The binding site considered here is an exposed strand of alternating character. Valines offer a greasy surface, while glutamates and arginines close by carry charges that lose water when a partner covers them and need compensation in return. Glycines in the neighboring loops add bare backbone, with no side chain to grip. A binder therefore has to bury nonpolar surface, answer charge with charge, and fit closely against backbone, all within one small footprint.

The target is the pilus formation protein N-terminal domain-containing protein from Burkholderiales, possibly one domain of a longer chain. Its sequence is: MLAFGAPAGAQVGVRNFPSDALRATMVVVQPPEIRMDGRTMRLSPGARIFGTTNTVVLSASLVGQELTVNFVADGLGHAHQVWILTPAEAAEKRPRAGDQRNWRTSADGAN

The binder is a nanobody, a single antibody domain that recognizes its target mainly through three loops, CDR1, CDR2 and CDR3. Residues are numbered sequentially along each chain. The starting sequence is: QVQLQESGGGLVQPGGSLRLSCAASGTISSDDIMGWYRQAPGKERELVASILPRDRTYYAESVEGRFTISRDNVKNTLYLQMNSLKPEDTAMYYCRDRDRMSWGQGTQVTVSS

Co-folded model of the target and the binder:
Amino acid sequence: MLAFGAPAGAQVGVRNFPSDALRATMVVVQPPEIRMDGRTMRLSPGARIFGTTNTVVLSASLVGQELTVNFVADGLGHAHQVWILTPAEAAEKRPRAGDQRNWRTSADGAN
Amino acid sequence: QVQLQESGGGLVQPGGSLRLSCAASGTISSDDIMGWYRQAPGKERELVASILPRDRTYYAESVEGRFTISRDNVKNTLYLQMNSLKPEDTAMYYCRDRDRMSWGQGTQVTVSS
């Protein structure tokens, strides 16, 4: 049984993000140095940061701002793809970088 | 976990100045990322100024040139010097330690004619 409300326009301007992307508050300190949820991290050499219009934004232009993002890290733990979110996108619930519950799919991750 | 306590707010006339202080219960280092935010009635909380490692500072466009953020790592205190205050600067001002994701309780600044 599906209860339909007003479906028109609810998803306009909301991008699709990789299923493994995590939510964080990002501050660019001095590229490639960043903070994600207060933890030191680096942008990968080929990292791309997408603004709210889904165009690439230079990391140097973001220094000092506190930004709500979704991001994907590379195999070295560096941020590789980063999306600066619109308010509508930020309303979507998504695991945060430090959220241990999203890493407990097996028994040995929490112990 | 870190407690932050703002002070220095008050009532001031347009064109006046105030200096806000934020005392931290723990050590502040030159590597910490801290900031001042404000929230006016009916508006969302917004970034006013931030201080980053190596003393880099950043300001919202609406306050650039009028406000100065600084810190004193001996006193474990963050400051916001506010000059040339305008009625639109009226808000509750909050200190934030971004790395520890801590907020202070706020101090009210009212700029009235």

Every structure and every binding outcome described here is computed; none is measured. The starting design has no reliable modelled placement on the target, so the contacts of its residues cannot be stated at the outset.

The first mutation is I33P, in CDR1 of the binder. It replaces a branched nonpolar side chain with a rigid proline ring; what I33 touches is unresolved. For the binder in complex with the target, I33P is predicted to be an affinity-reducing change, and it is set aside. The variant has no dependable placement either, so the contacts do not explain the loss.

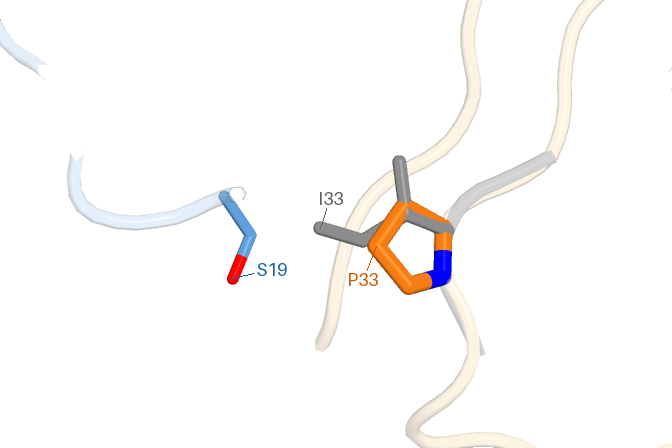
Close-up of I33P with the old binder laid onto the new pose, showing the old side chain in gray, the new one in orange and target residue S19 in blue. Only one of the repeated predictions is pictured each time, with dashes for its possible hydrogen bonds; a bond that most other predictions lack is treated as absent in the text.

D31S, also in CDR1, exchanges a negatively charged side chain for a small, neutral, polar one. The contacts of D31 are likewise unknown. Toward the target, the variant is predicted to be neither stronger nor weaker than the best design so far, and it is not carried forward. With no trustworthy pose on either side, the model says only that losing this charge is tolerated here.

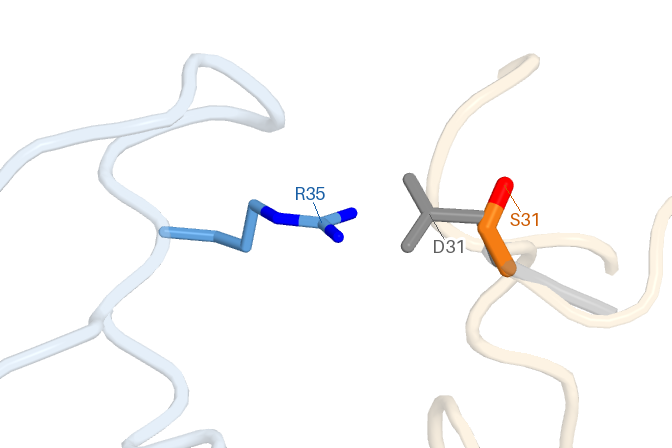
Close-up of D31S, with target residue R35 drawn.

I33Q returns to position 33 and puts a polar amide where the isoleucine is, again without a resolved contact to compare. The interface with the target is predicted to bind worse, and the starting design remains the best. No reliable contacts emerge for Q33. A polar group in place of a nonpolar one may be part of the reason, but the model cannot confirm it.

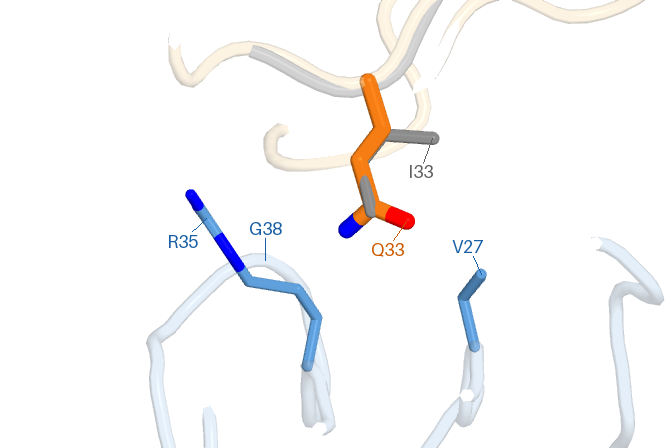
Close-up of I33Q with the old binder laid onto the new pose, with target residues V27, R35 and G38 drawn.

P53W moves to CDR2 and replaces a compact proline with the largest aromatic side chain. The partners of P53 are not yet defined. The mutation is expected to lower affinity for the target, so P53 stays. The tryptophan has no settled placement, and the cause remains open; its bulk is one possibility.

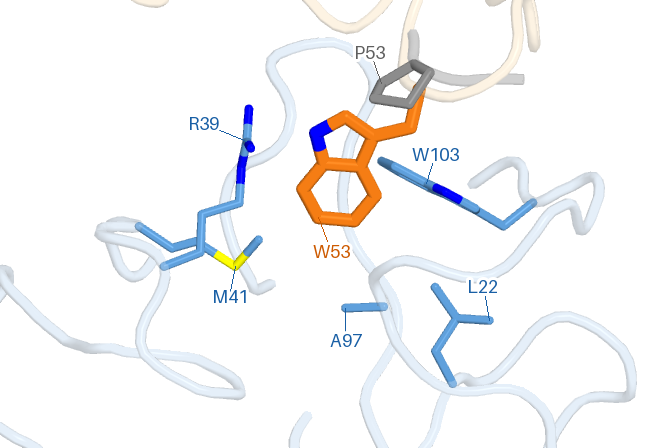
Close-up of P53W with the old binder laid onto the new pose, with target residues L22, R39, M41, A97 and W103 drawn.

L52F, next door in CDR2, trades a flexible aliphatic side chain for a flat aromatic ring. Both are nonpolar, and the contacts of L52 are unresolved. The variant is predicted to bind the target less tightly than the best design so far and is dropped. F52 gains no dependable contact in the model, which leaves the result unexplained.

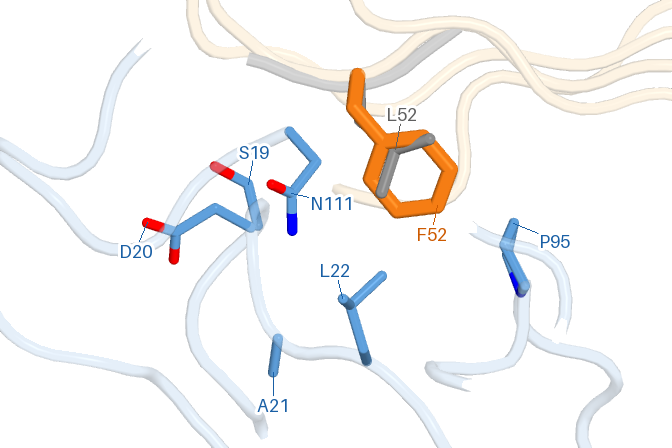
Close-up of L52F with the old binder laid onto the new pose, with target residues S19, D20, A21, L22, P95 and N111 drawn.

S50Y, at the start of CDR2, replaces a small hydroxyl-bearing side chain with a large aromatic one. Nothing firm is known at this stage about what S50 meets. Against the target, the tyrosine form is predicted to perform worse than the best design so far, which stands unchanged. Y50 has no reliable pose, so any role for its size is conjecture.

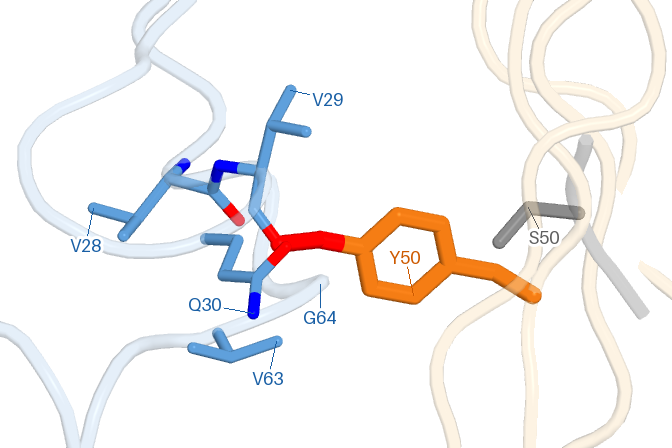
Close-up of S50Y, with target residues V28, V29, Q30, V63 and G64 drawn.

P53S tests the same CDR2 proline with a small polar residue instead of a large aromatic one. The contacts of P53 are still undefined. For the binder in complex with the target, this is predicted to be an affinity-reducing change, and the proline is retained. No dependable contacts appear for S53. Serine is smaller than tryptophan and fares no better than the starting residue, so bulk alone does not account for both results.

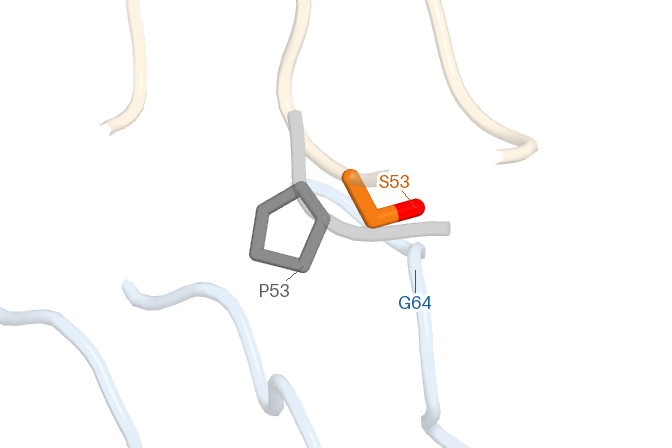
Close-up of P53S with the old binder laid onto the new pose, with target residue G64 drawn.

Y58E, at the far end of CDR2, substitutes a negatively charged side chain for an aromatic one whose contacts are unresolved. Toward the target, the variant is predicted to be the weaker binder, and it is not kept. The model finds no settled placement for E58. Loss of the aromatic ring, the added charge, or both may contribute.

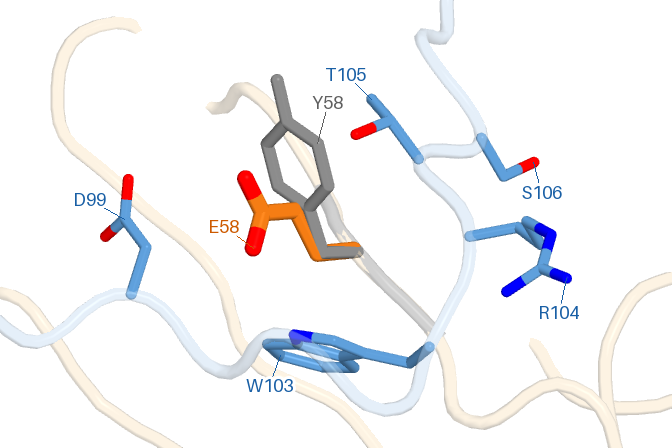
Close-up of Y58E with the old binder laid onto the new pose, with target residues D99, W103, R104, T105 and S106 drawn.

I33V shortens the CDR1 isoleucine by one carbon while keeping it branched and nonpolar. The contacts of I33 remain unknown. The interface with the target is predicted to bind better, a plain gain, and V33 becomes part of the best design so far. V33 now packs against target residues V27 and R35. The likely reason is that a slightly smaller nonpolar side chain suits this valine-lined spot, though the old contacts are not available for comparison.

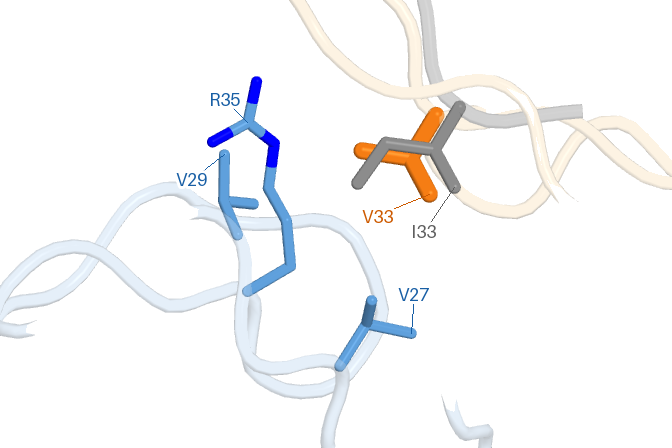
Close-up of I33V, with target residues V27, V29 and R35 drawn.

S50Y is now made in the V33 background, where the role of S50 is visible: its side chain hydrogen-bonds to the backbone of target residue G64 and packs against that glycine. The mutation is expected to lower affinity for the target by a large margin, and S50 is kept. The variant has no reliable pose. Tyrosine is probably too large for the close fit that serine makes against G64.

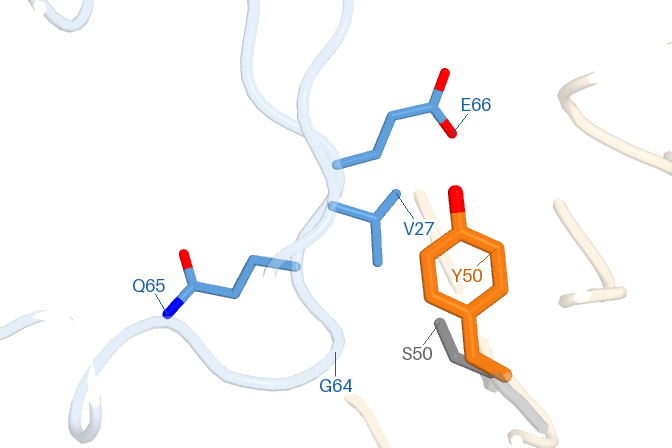
Close-up of S50Y laid onto the earlier design's pose, with target residues V27, G64, Q65 and E66 drawn.

R96P turns to CDR3, replacing a long, positively charged side chain with a neutral ring. R96 makes only marginal contact with target residue E66. The variant is predicted to bind the target less tightly than the best design so far and is rejected. P96 has no lasting contact, and two interactions disappear elsewhere: the packing of S50 on G64 and the salt bridge between binder D99 and target R35. The loss therefore probably reflects a wider disturbance as well as the missing charge.

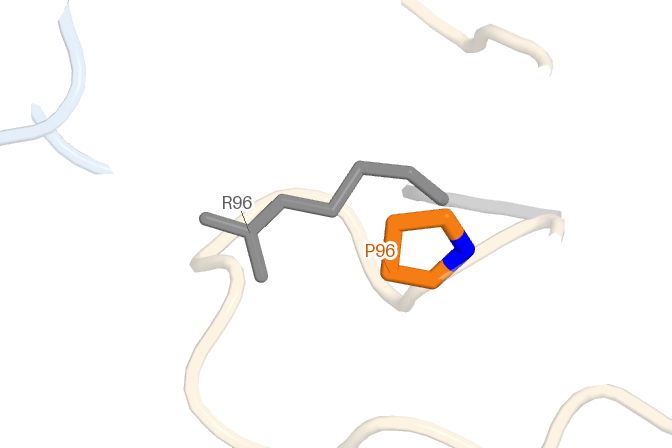
Close-up of R96P with the old binder laid onto the new pose, where no target residue is near enough to be drawn.

Y58H exchanges the CDR2 tyrosine for a smaller, more polar aromatic residue. Y58 packs against target residues V63 and G64. Against the target, the histidine form is predicted to perform on a par with the best design so far, and it is not carried forward. H58 still packs on G64, and its side chain gains a hydrogen bond to the backbone of V63. Meanwhile, binder R56 loses both its hydrogen bond to the V29 backbone and its packing on V29. Gains and losses may roughly cancel.

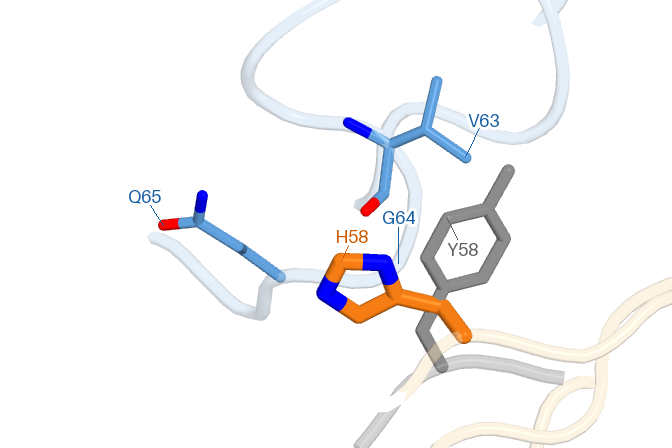
Close-up of Y58H, with target residues V63, G64 and Q65 drawn.

S50E places a longer, negatively charged side chain where S50 hydrogen-bonds to the G64 backbone and packs on that residue. For the binder in complex with the target, it is predicted to be a strongly affinity-reducing change, and serine stays. E50 has no dependable pose. As with tyrosine, greater size at this close contact is a plausible cause, and the charge may add to it.

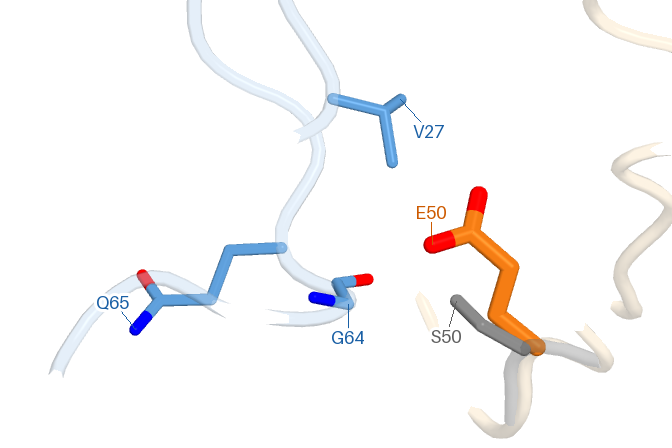
Close-up of S50E laid onto the earlier design's pose, with target residues V27, G64 and Q65 drawn.

R56G removes an entire side chain from CDR2. R56 hydrogen-bonds to the backbone of target residue V29 and packs on V29 and Q30. Toward the target, the glycine variant is predicted to be by far the stronger binder, and G56 joins V33 in the best design so far. G56 itself makes no lasting contact, but binder residues L47 and Y58 now pack on target Q65. Removing the bulky arginine may let these neighbors settle closer, though the contacts alone do not account for so large a gain.

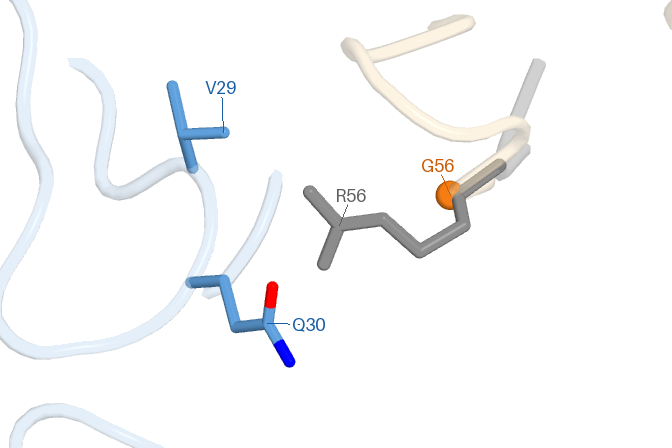
Close-up of R56G, with target residues V29 and Q30 drawn.

L52F is repeated in this new background, where L52 packs on target residue G64. The interface with the target is predicted to bind far worse, so leucine is retained. No reliable pose survives for F52. A rigid aromatic ring probably fits less well than leucine against the glycine.

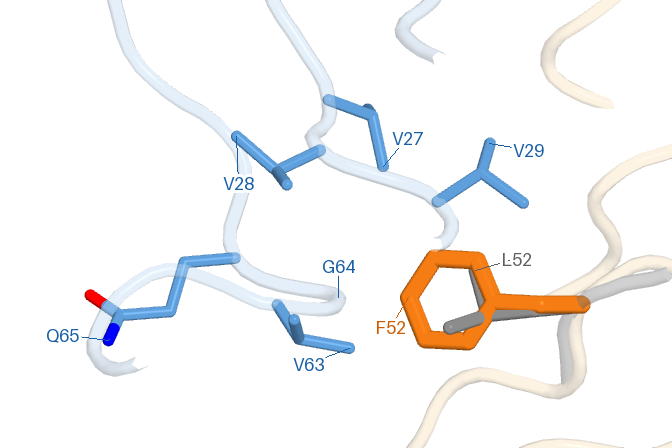
Close-up of L52F laid onto the earlier design's pose, with target residues V27, V28, V29, V63, G64 and Q65 drawn.

P53S is also repeated, now that P53 is seen packing on target residue V29. The mutation is expected to lower affinity for the target greatly, and P53 remains. S53 has no settled placement. The likely reason is that a small polar side chain offers V29 less nonpolar surface than proline does.

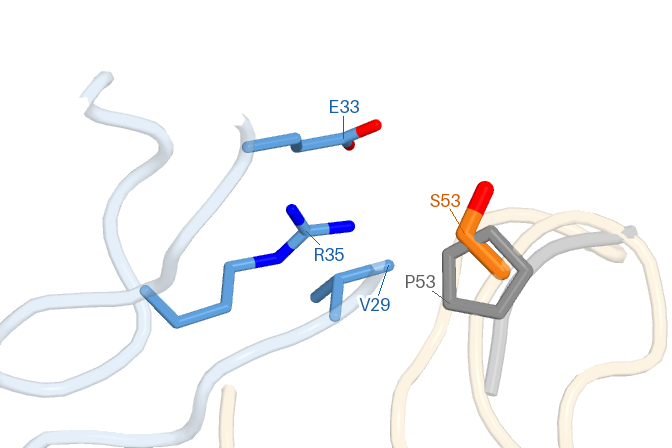
Close-up of P53S laid onto the earlier design's pose, with target residues V29, E33 and R35 drawn.

S50Q brings a longer but uncharged polar side chain to the serine position, which still hydrogen-bonds to the G64 backbone and packs on G64. The variant is predicted to bind the target far less tightly than the best design so far and is discarded. Q50 has no dependable pose. Because glutamine is polar and neutral, its outcome points to size as the shared difficulty at this position.

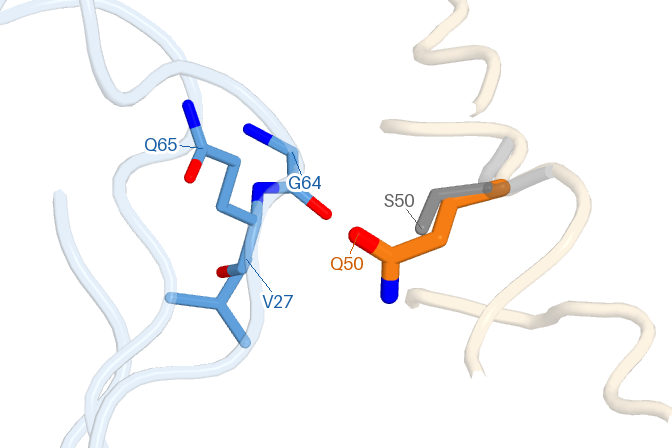
Close-up of S50Q laid onto the earlier design's pose, with target residues V27, G64 and Q65 drawn.

R98M, in CDR3, replaces a positively charged side chain with a flexible nonpolar one. R98 packs on target residue E66 and forms a salt bridge with it. Against the target, the methionine form is predicted to perform far better than the best design so far, and M98 is carried forward with V33 and G56. M98 packs on both V27 and E66, while binder Y37 no longer packs on E66. The new nonpolar contact with V27 probably outweighs the lost salt bridge.

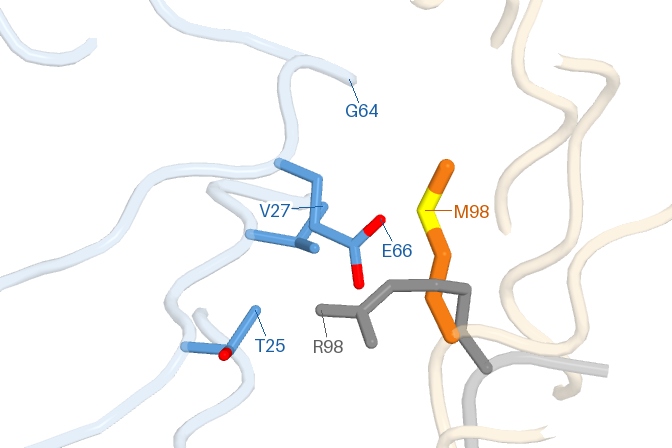
Close-up of R98M, with target residues T25, V27, G64 and E66 drawn.

R96E reverses the charge at a CDR3 position where, in the current best design, R96 forms a salt bridge with target residue E66. For the binder in complex with the target, it is predicted to be a severely affinity-reducing change, and arginine is kept. E96 has no reliable pose. Two negative charges facing each other would repel, which is the likely reason.

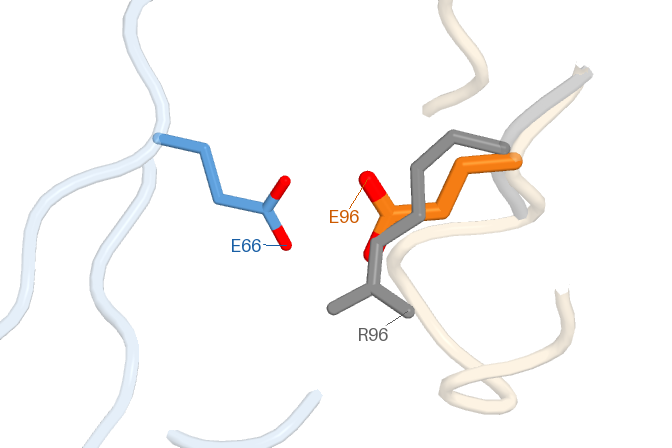
Close-up of R96E laid onto the earlier design's pose, with target residue E66 drawn.

The overall best design is thus the starting nanobody with I33V + R56G + R98M. It is predicted to bind far better than the start, and its modelled interface is well defined. Its sequence is: QVQLQESGGGLVQPGGSLRLSCAASGTISSDDVMGWYRQAPGKERELVASILPRDGTYYAESVEGRFTISRDNVKNTLYLQMNSLKPEDTAMYYCRDMDRMSWGQGTQVTVSS

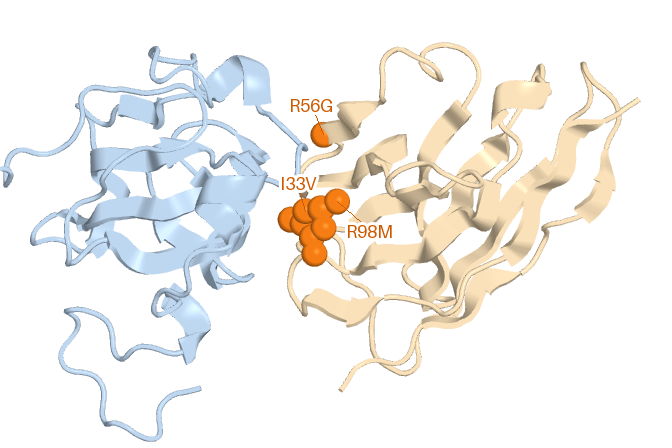
The whole final complex, with the target in pale blue, the binder in pale orange and the side chains that differ from the start as orange spheres.

For this target, the predictions favor a binder that lays compact nonpolar side chains along the valine strand. Position 33 favors valine, against V27 and R35; isoleucine, glutamine and proline all rank lower. Position 53 favors proline, against V29, over both tryptophan and serine. Position 98 favors methionine, which reaches V27 and E66, over arginine.

Around target G64, the predictions favor a close fit. Position 50 calls for a small side chain that can hydrogen-bond to the glycine's backbone, and tyrosine, glutamate and glutamine are all best avoided. Position 52 favors leucine over phenylalanine. At position 58 an aromatic residue suits G64 and Q65: histidine is predicted to match tyrosine, though only in an earlier background, whereas glutamate is unfavorable.

Charge matters most clearly at target E66. Position 96 favors arginine, and both proline and glutamate weaken the predicted binding. Yet a charged contact is not always worth keeping, since replacing R98 is predicted to help. Position 56 favors glycine over arginine, even at the cost of direct contacts.

Other contacts in the final model are plausible supports that remain untested: R54 with Q30 and E33, D99 with R35 and G38, Y37 with E66, L47 with Q65, and M101 with D37. D31 hydrogen-bonds to R35 through its own backbone, which may be why serine is tolerated there, although that mutation is tried only in the start. Each favorable mutation is likewise judged only in the background where it is made, so its value in another binder remains uncertain.